# A minibinder against an alphaproteobacterial cupin domain

The starting design is a 64-residue, three-helix minibinder that lays its first two helices against a cupin domain from Alphaproteobacteria. All structures and binding effects here are computed predictions, not experimental findings.

Target sequence: MRFRERTNGVTSRTTPMLTRRAFAACALCAAGGFLATAAEAQTPGLRRILMKRTDGPIDGYETLEMRVEFDPGTVVPRHTHPGVESGYVLEGDIELSVEGETPIALRAGEAFQVPTARPHSARTGAAKTVLADTYVVEKGKPLASPA

Starting design: DENDEERYNKEEAMEQFMGFLRERAKKRGGKMDFSAEELLYYAQFYSAMFGYPAQDFLDYARRQ

Folding the sequences together gives this model.
């Protein structure tokens, strides 16, 4: 039995709509910047744990100490902080890319620093990675901003 | 996660997202009229930086 509507398979056109959603997801991957598919958006690869916080060193600033844990192969998108980041690798490995500097591979026992507002990104290796990460940043601003 | 860790407070992470949107809106004449595509992009960024699902950031923004 057939629909008599001109579009006939209006319900069968649902298939082309599904195809277009899949196509859009593929285009996002091809563009190298991802609009999240639901699956990609659901499983963040890191956890930030605030260990200590204090005011200072000067008015309008705060100092944060974090443990940051990364699943294997986690990508940290390009971003900035409103202050200095000073980190130390406790476990695993991470490749850090700071704008204006050659990318550096860091293993357990090695440290890094990111100057105020310097765009940077990172990628972790095949194992779990853990950082002790200190931020000395302006209060009242986002800790991280897309760059 | 049973004895020493509180993840960076989820509400504070959500306020990071909202703080960024407010700053961006100020640069654009003060209106909070972001497109759905813009909001998703920024929610995904904050998801990646703080470790909460992007939908949680979007849901938070809708309640503001």
């Amino acid at each position: 039995m057939r629909f008599r509507e001109r579009t006939n398979g209006v319900t069968s056109r649902t298939t082309p709509m599904l195809t277009r959603r899949a196509f859009a997801a593929c285009a996002l991957c091809a563009a190298g910047g991802f609009l999240a598919t639901a699956a990609e958006a659901q499983t963040p690869g890191l956890r930030r744990i605030l260990m200590k916080r204090t005011d200072g060193p000067i008015d309008g600033y705060e100092t944060l100490e974090m443990r940051v844990e990364f699943d294997p192969g986690t990508v940290v998108p390009r971003h900035t902080h409103p202050g200095v980041e000073s980190g130390y690798v406790l476990e695993g490995d991470i490749e850090l890319s700071v704008e204006g500097e050659t990318p550096i591979a860091l293993r357990a026992g090695e440290a890094f620093q990111v100057p105020t507002a310097r765009p940077h990104s990172a990628r972790t290796g095949a194992a779990k990675t853990v950082l002790a990460d200190t931020y000395v940043v302006e209060k009242g601003k986002p800790l991280a901003s897309p760059a | 996660d049973e004895n020493d860790e509180e993840r960076y407070n989820k509400e504070e992470a959500m306020e990071q997202f909202m703080g960024f949107l407010r700053e961006r809106a100020k640069k654009r004449g003060g209106k909070m009229d972001f497109s759905a595509e813009e909001l998703l992009y920024y929610a995904q960024f904050y998801s990646a930086m703080f470790g909460y699902p992007a939908q949680d950031f979007l849901d938070y923004a809708r309640r503001q």

Binder helix 1 begins beside a target strand, where its Tyr8 makes a backbone hydrogen bond with target Arg48. Further along, its Gln16 and Phe20 meet the target's C-terminal loop, between Pro142 and Pro146. From helix 2, Phe45 and Met49 bridge that loop and target Pro77 and His79, while Phe50 lies against target Arg48 and Leu143. Each variant is compared with the working design, the best so far, and all changes are in the binder.

## Helix 2 and the target strand

With Glu37Leu/Phe45Arg, predicted binding is much weaker. Glu37 has no stable partner, but Phe45 lies among target Pro77, His79 and Ala144 through Pro146. The variant cannot be placed reliably, so I can only infer that a charged, flexible arginine is a poor substitute for a ring between prolines.

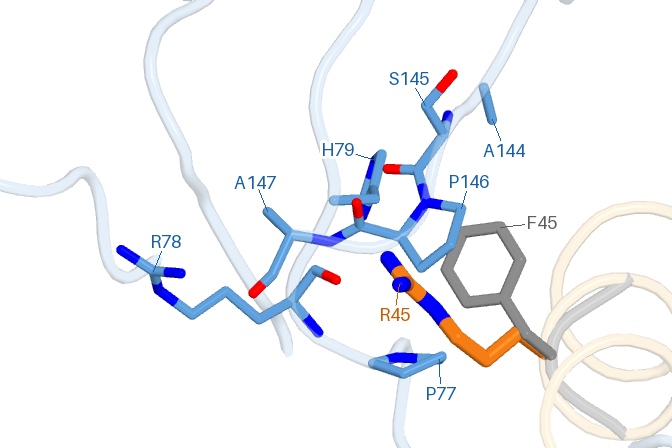
Phe45Arg, overlaid on the earlier pose near target Pro77, His79 and Pro146, with the old side chain gray, the new one orange and target residues blue. These views use one predicted model apiece and draw its polar contacts as dashes; the text counts only contacts that most of the models share.

Tyr8Val/Leu40Trp/Gly51Tyr also scores far below the starting design. It removes the ring lying against target Arg48 and Met66, enlarges the unengaged Leu40, and replaces a loop glycine near target Pro44 and Leu46. No dependable pose emerges to distinguish lost packing from added bulk.

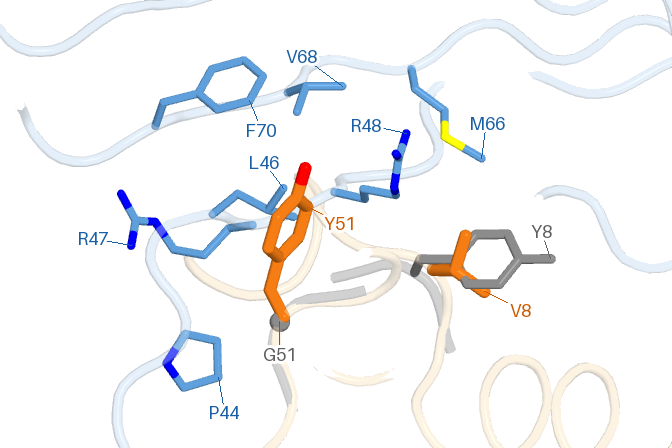
Gly51Tyr and Tyr8Val, overlaid on the earlier pose near target Pro44, Leu46, Arg48 and Met66.

Arg7Gln/Gln44Met/Phe50His is predicted to impair binding severely. Binder positions 7 and 44 let go of target Arg47 and Leu35, and His50 keeps target Arg48 but loses Leu143. A smaller, polar ring plausibly suits that leucine less well. The binder shifts and picks up target Phe3, apparently too little compensation.

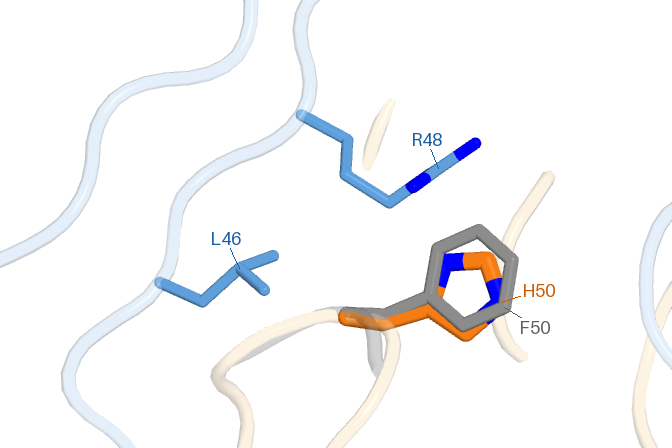
Phe50His beside target Leu46 and Arg48, with the old binder overlaid on the new pose.

## Helix 1 and its neighbors

Asn9Met/Gly19Arg is predicted to improve binding and becomes the working design. The binder adopts a different pose, with Met9 against target Ile49. Where Gly19 only grazed target Pro142, Arg19 extends along Gly140, Lys141 and Pro142. Arginine's long aliphatic stem offers packing surface that glycine lacks, though either change could supply the gain.

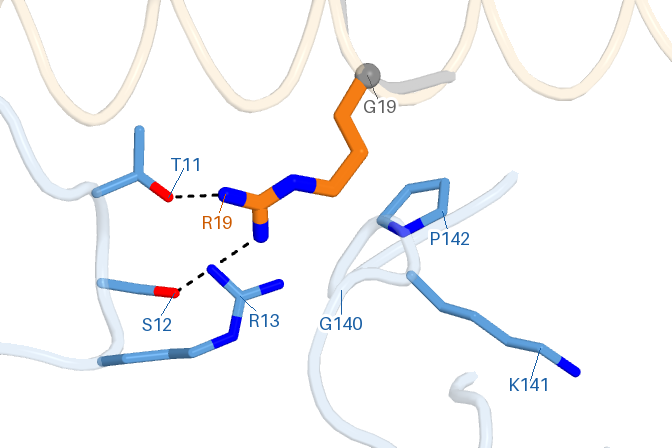
Gly19Arg beside target Gly140, Lys141 and Pro142, with the old binder overlaid on the new pose.

Predicted binding is weaker with Asp1Ile/Tyr52Met. Neither original loop residue holds the target, Ile1 remains free, and Met52 only brushes target Pro44. The shifted pose even adds packing between binder Met9 and target Leu50, so the contacts do not explain the loss.

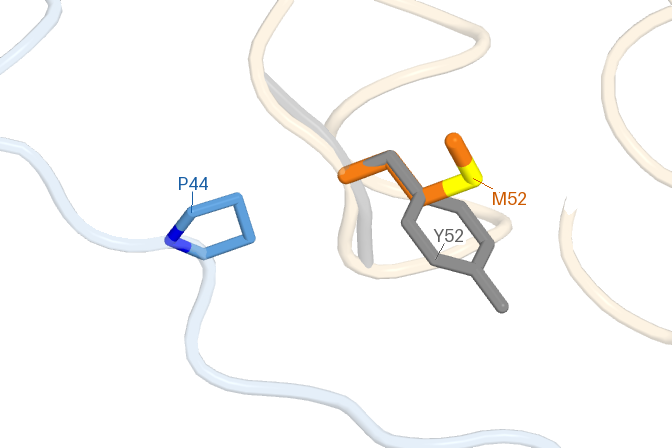
Tyr52Met near target Pro44, with the old binder overlaid on the new pose.

Tyr8Phe/Met9Asn/Gln16Asn scores above the working design and is carried forward. Tyr8 had lost its partners in the rearranged pose, whereas Phe8 reaches target Leu50, a reasonable match for a ring without a hydroxyl. Restoring Asn9 gives up target Ile49. The shorter Asn16 keeps the hydrogen bond to the target's Leu143 backbone and adds packing against Pro142. The three contributions cannot be separated.

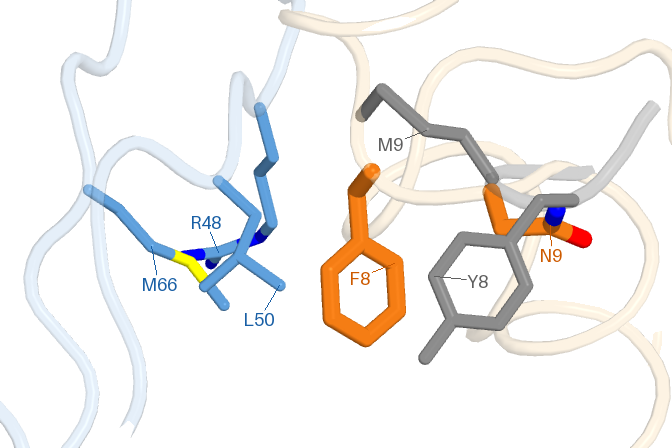
Tyr8Phe and Met9Asn near target Arg48, Leu50 and Met66, with the old binder overlaid on the new pose.

Phe8His/Leu21Phe is predicted to impair binding. Phe21 settles against target Phe3, which leucine only skimmed, but His8 loses target Leu50 as the pose shifts. I suspect the hydrophobic contact surrendered is worth more than the one acquired.

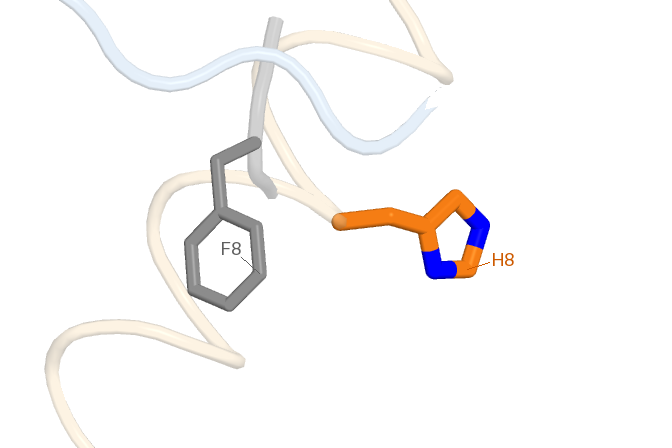
Phe8His, with the old binder overlaid on the new pose and no target residue close enough to draw.

## Around the target's C-terminal loop and Leu46

For Arg19Leu/Met32Val/Phe50Val, predicted binding is much weaker. Leu19 retains the arginine's packing partners, so the visible losses lie elsewhere. Val32, in a binder loop, no longer reaches target Met1 and Phe3, and Val50 loses target Leu143 and scarcely meets Arg48. As with histidine, this suggests that position 50 needs a large hydrophobic side chain to span strand and loop.

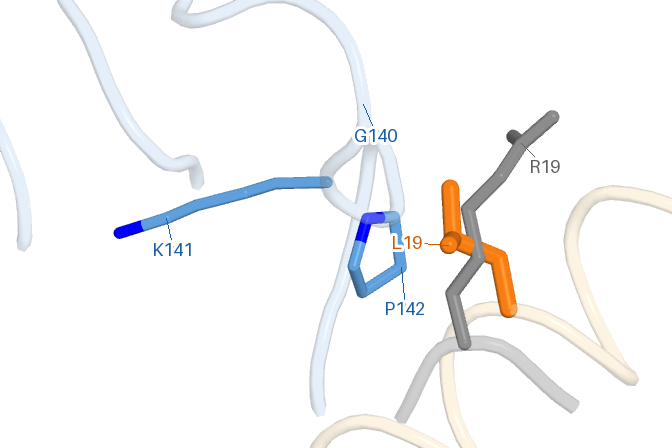
Arg19Leu against target Gly140, Lys141 and Pro142.

Gly51Tyr/Arg62Lys scores below the working design. Tyr51 gains packing against target Leu46 and Arg47, while position 62 in helix 3 loses only a glancing contact with target Phe3. Contacts alone do not account for this; perhaps the loop after helix 2 needs glycine's backbone freedom.

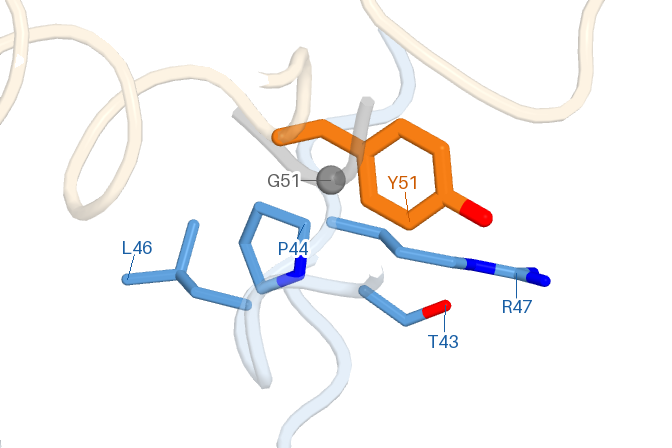
Gly51Tyr beside target Thr43, Pro44, Leu46 and Arg47.

Phe20Trp/Gly51Met is predicted to impair binding greatly. Trp20 keeps target Ser145 and Pro146 but loses Pro142, while Met51 reaches target Arg47 and binder Tyr46 gains packing. The larger indole may fit poorly between the prolines, or losing Gly51 may again be costly.

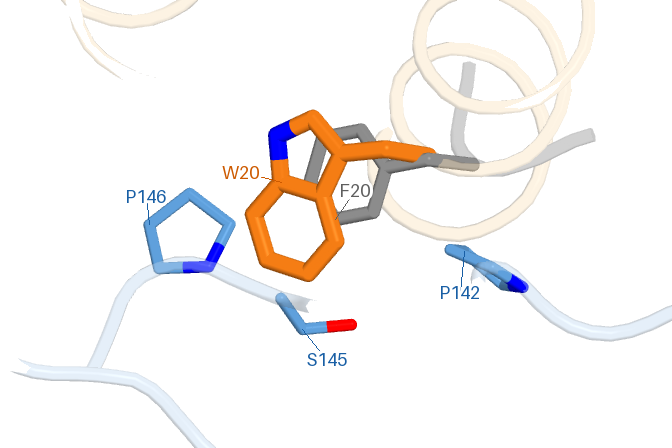
Phe20Trp among target Pro142, Ser145 and Pro146.

Asn16Ser/Leu21Met/Phe45Glu scores far below the working design. Its placement is too uncertain to assign new contacts. Leu21 was marginal, but serine may be too short for the bond to target Leu143, and glutamate puts a charge where Phe45 covered target Pro77 and Pro146. Burying a carboxylate there should be expensive.

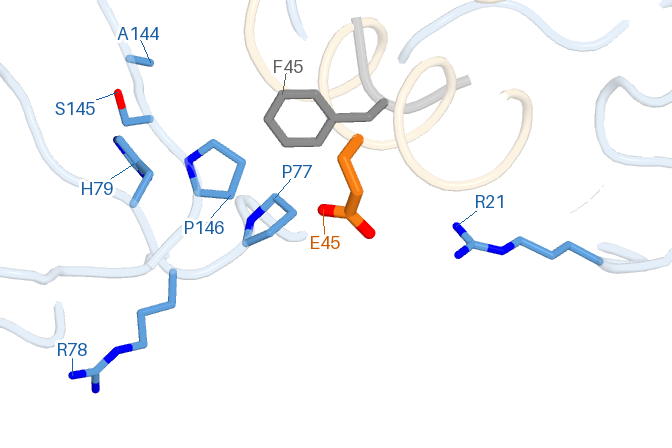
Phe45Glu near target Pro77, Arg78, His79 and Pro146.

With Glu12Tyr/Asn16Gln, predicted binding is stronger, and both changes are kept. Glu12 had no lasting contact, whereas Tyr12 reaches from helix 1 to target Leu50, Met66 and Leu143, a hydrophobic patch suited to a broad ring. The restored Gln16 keeps the bond to the Leu143 backbone and trades packing on Pro142 for Leu143. In the shifted pose, binder Arg19 also bonds to the backbone of target Lys141. Tyrosine is an attractive explanation, but it is not tested alone.

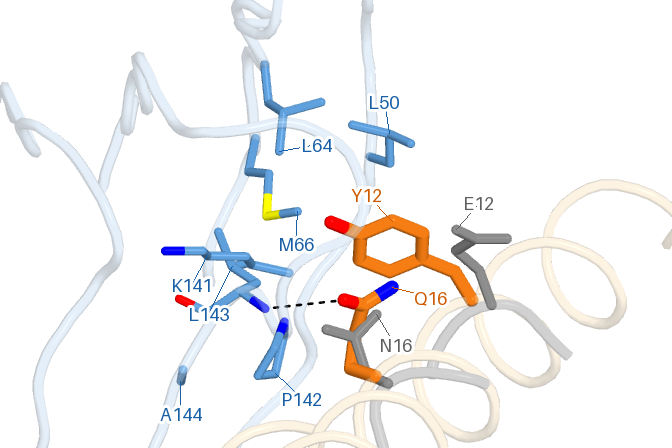
Asn16Gln and Glu12Tyr beside target Leu50, Met66, Pro142 and Leu143.

## The aromatic face of helix 2

Tyr42Trp/Phe45Ala/Ala54Leu weakens predicted binding. Trp42 meets target Pro146 as tyrosine did, and position 54 loses a faint contact with target Ala39. Ala45 retains only Pro146 from the ring's former partners. Binder Met49 moves onto target Ala144 and Ser145 at the expense of Val76, probably an incomplete replacement for the missing ring.

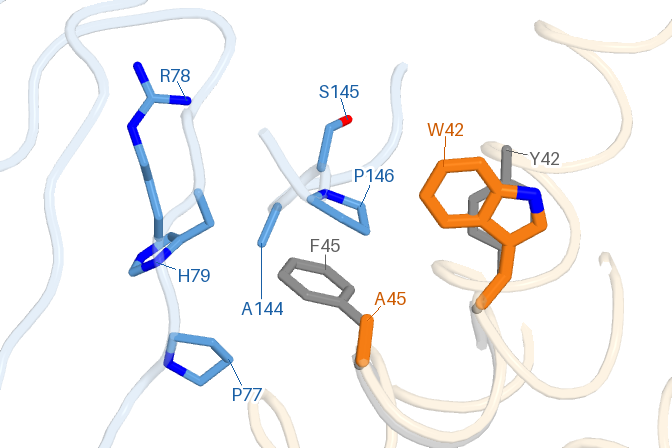
Phe45Ala and Tyr42Trp near target Pro77, His79 and Pro146.

Leu39Tyr/Phe45Tyr/Ala61Glu scores below the working design. Tyr45 gains a hydrogen bond to the backbone of target Arg78 but loses His79 and Ala144. Binder positions 39 and 61 leave target Phe3, and binder Asn9, which by now lies against target Ile49, loses that packing. The new bond apparently does not repay these combined losses.

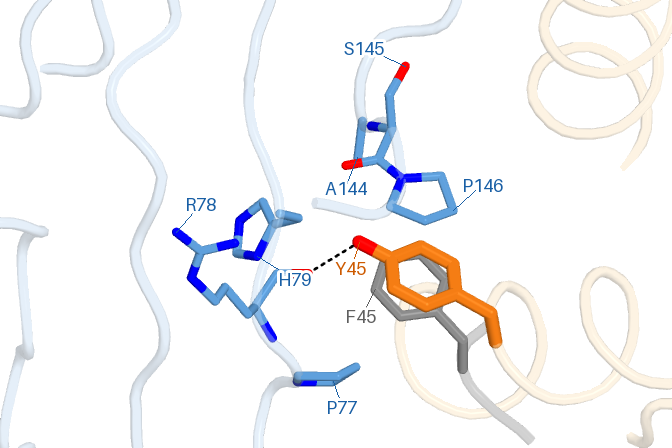
Phe45Tyr beside target Pro77, Arg78, His79 and Ala144.

Predicted binding falls sharply with Leu40Phe/Tyr46Arg. Position 40 has no stable contact before or after, and Arg46 preserves tyrosine's hydrogen bond to the backbone of target Ala144. The damage may be indirect: the pose shifts, separating binder Tyr42 from target Pro146 and binder Phe50 from target Leu143.

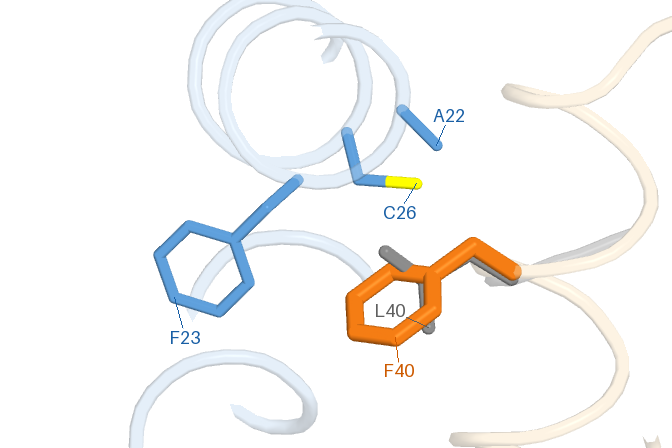
Leu40Phe near target Ala22, Phe23 and Cys26, with the old binder overlaid on the new pose.

Phe45Glu/Ser47Leu is predicted to impair binding severely. Ser47 only grazed target Pro44, whereas Phe45 occupied the center of the interface. Like the other variants with a charge at position 45, this one has no trustworthy pose. The pattern suggests a need for nonpolar packing there, although each variant carries other changes.

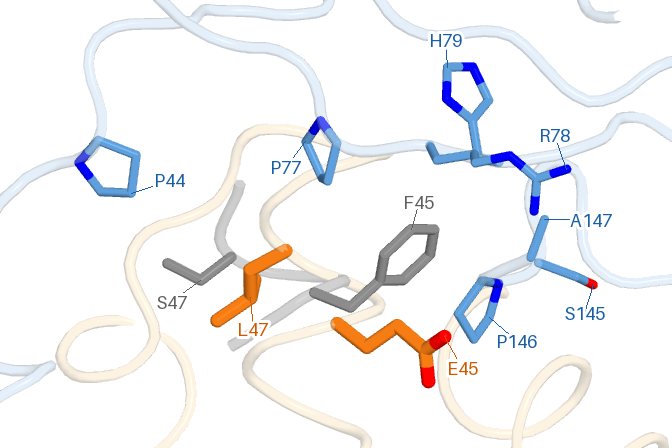
Phe45Glu and Ser47Leu, overlaid on the earlier pose near target Pro44, Pro77, His79 and Pro146.

Glu37Asp/Tyr46Phe leaves predicted binding about the same and is not adopted. Position 37 stays disengaged. Phe46, lacking the hydroxyl, loses the hydrogen bond to target Ala144 and only brushes that residue. The bond therefore looks dispensable, and comparison with arginine hints that the ring matters more.

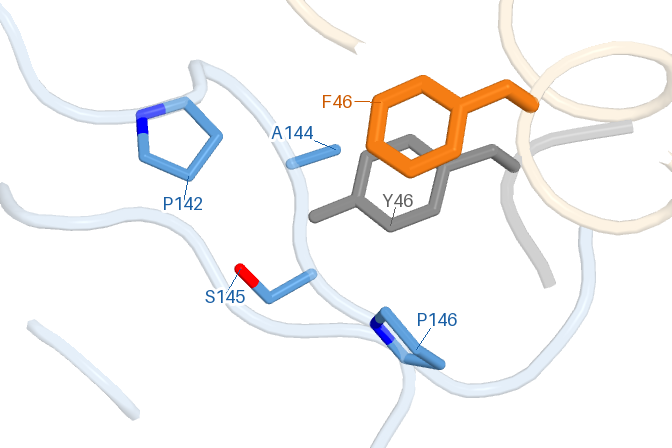
Tyr46Phe beside target Pro142, Ala144, Ser145 and Pro146.

## The rim of the interface

Asn9Gln/Asp33Pro scores about level with the working design, which stays in place. Both amides at position 9 lie against target Ile49 and bond to the Leu50 backbone, so they seem to do the same job, despite glutamine's extra packing on Leu50. The loop proline gives up only a passing contact with target Arg4.

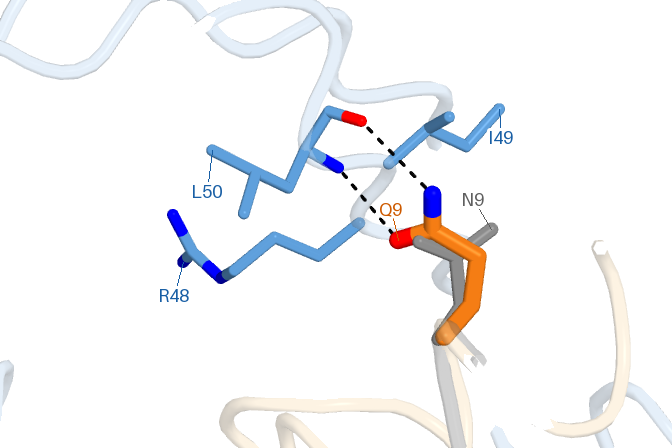
Asn9Gln along target Arg48, Ile49 and Leu50, with the old binder overlaid on the new pose.

With Met32Lys/Gln55Glu, predicted binding is essentially unchanged, and neither change is kept. Lys32 abandons target Met1 and Phe3 and just skims Arg2, while position 55 swaps one faint contact for another. Packing against the target's N-terminus thus seems to contribute little, making Met32Val a less likely cause of the earlier large loss.

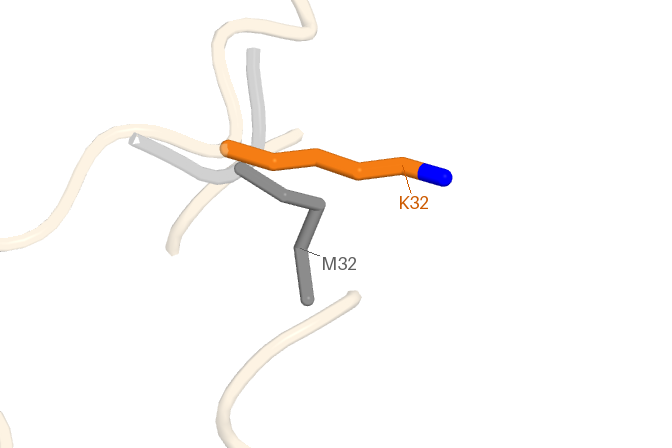
Met32Lys, with the old binder overlaid on the new pose and no target residue close enough to draw.

## The whole interface

The best design overall is the one produced by Glu12Tyr/Asn16Gln. Because positions 9 and 16 have reverted, it differs from the start only by Tyr8Phe/Glu12Tyr/Gly19Arg, all in helix 1. Its predicted binding is much stronger than the starting design's, and its interface is modelled with confidence.

Final design: DENDEERFNKEYAMEQFMRFLRERAKKRGGKMDFSAEELLYYAQFYSAMFGYPAQDFLDYARRQ

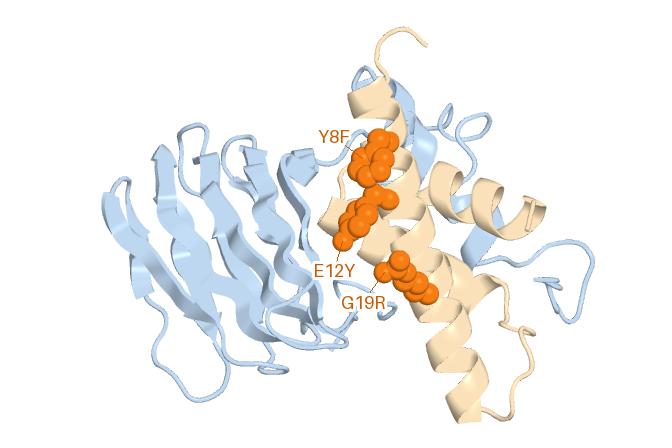
The final complex, with the target pale blue, the binder pale orange and the side chains of Tyr8Phe/Glu12Tyr/Gly19Arg as orange spheres.

The predictions favor a binder that holds the target's C-terminal loop and the neighboring strands together, though grouped changes make each residue's role an inference. On helix 2, they favor phenylalanine at 45 between target Pro77 and Pro146, phenylalanine at 50 across target Arg48 and Leu143, and an aromatic ring at 46. Binder Met49 is also central but is never varied.

On helix 1, they favor aromatic rings at 8 and 12 over the patch around target Leu50, amides at 9 and 16 that bond to the target backbone, a long arginine at 19 along target Gly140 to Pro142, and phenylalanine at 20. They disfavor charge at 45 most clearly, along with smaller or more polar residues at 45 and 50, and bulky replacements for Gly51. Extra contacts at the rim are not predicted to make up for lost packing at the center.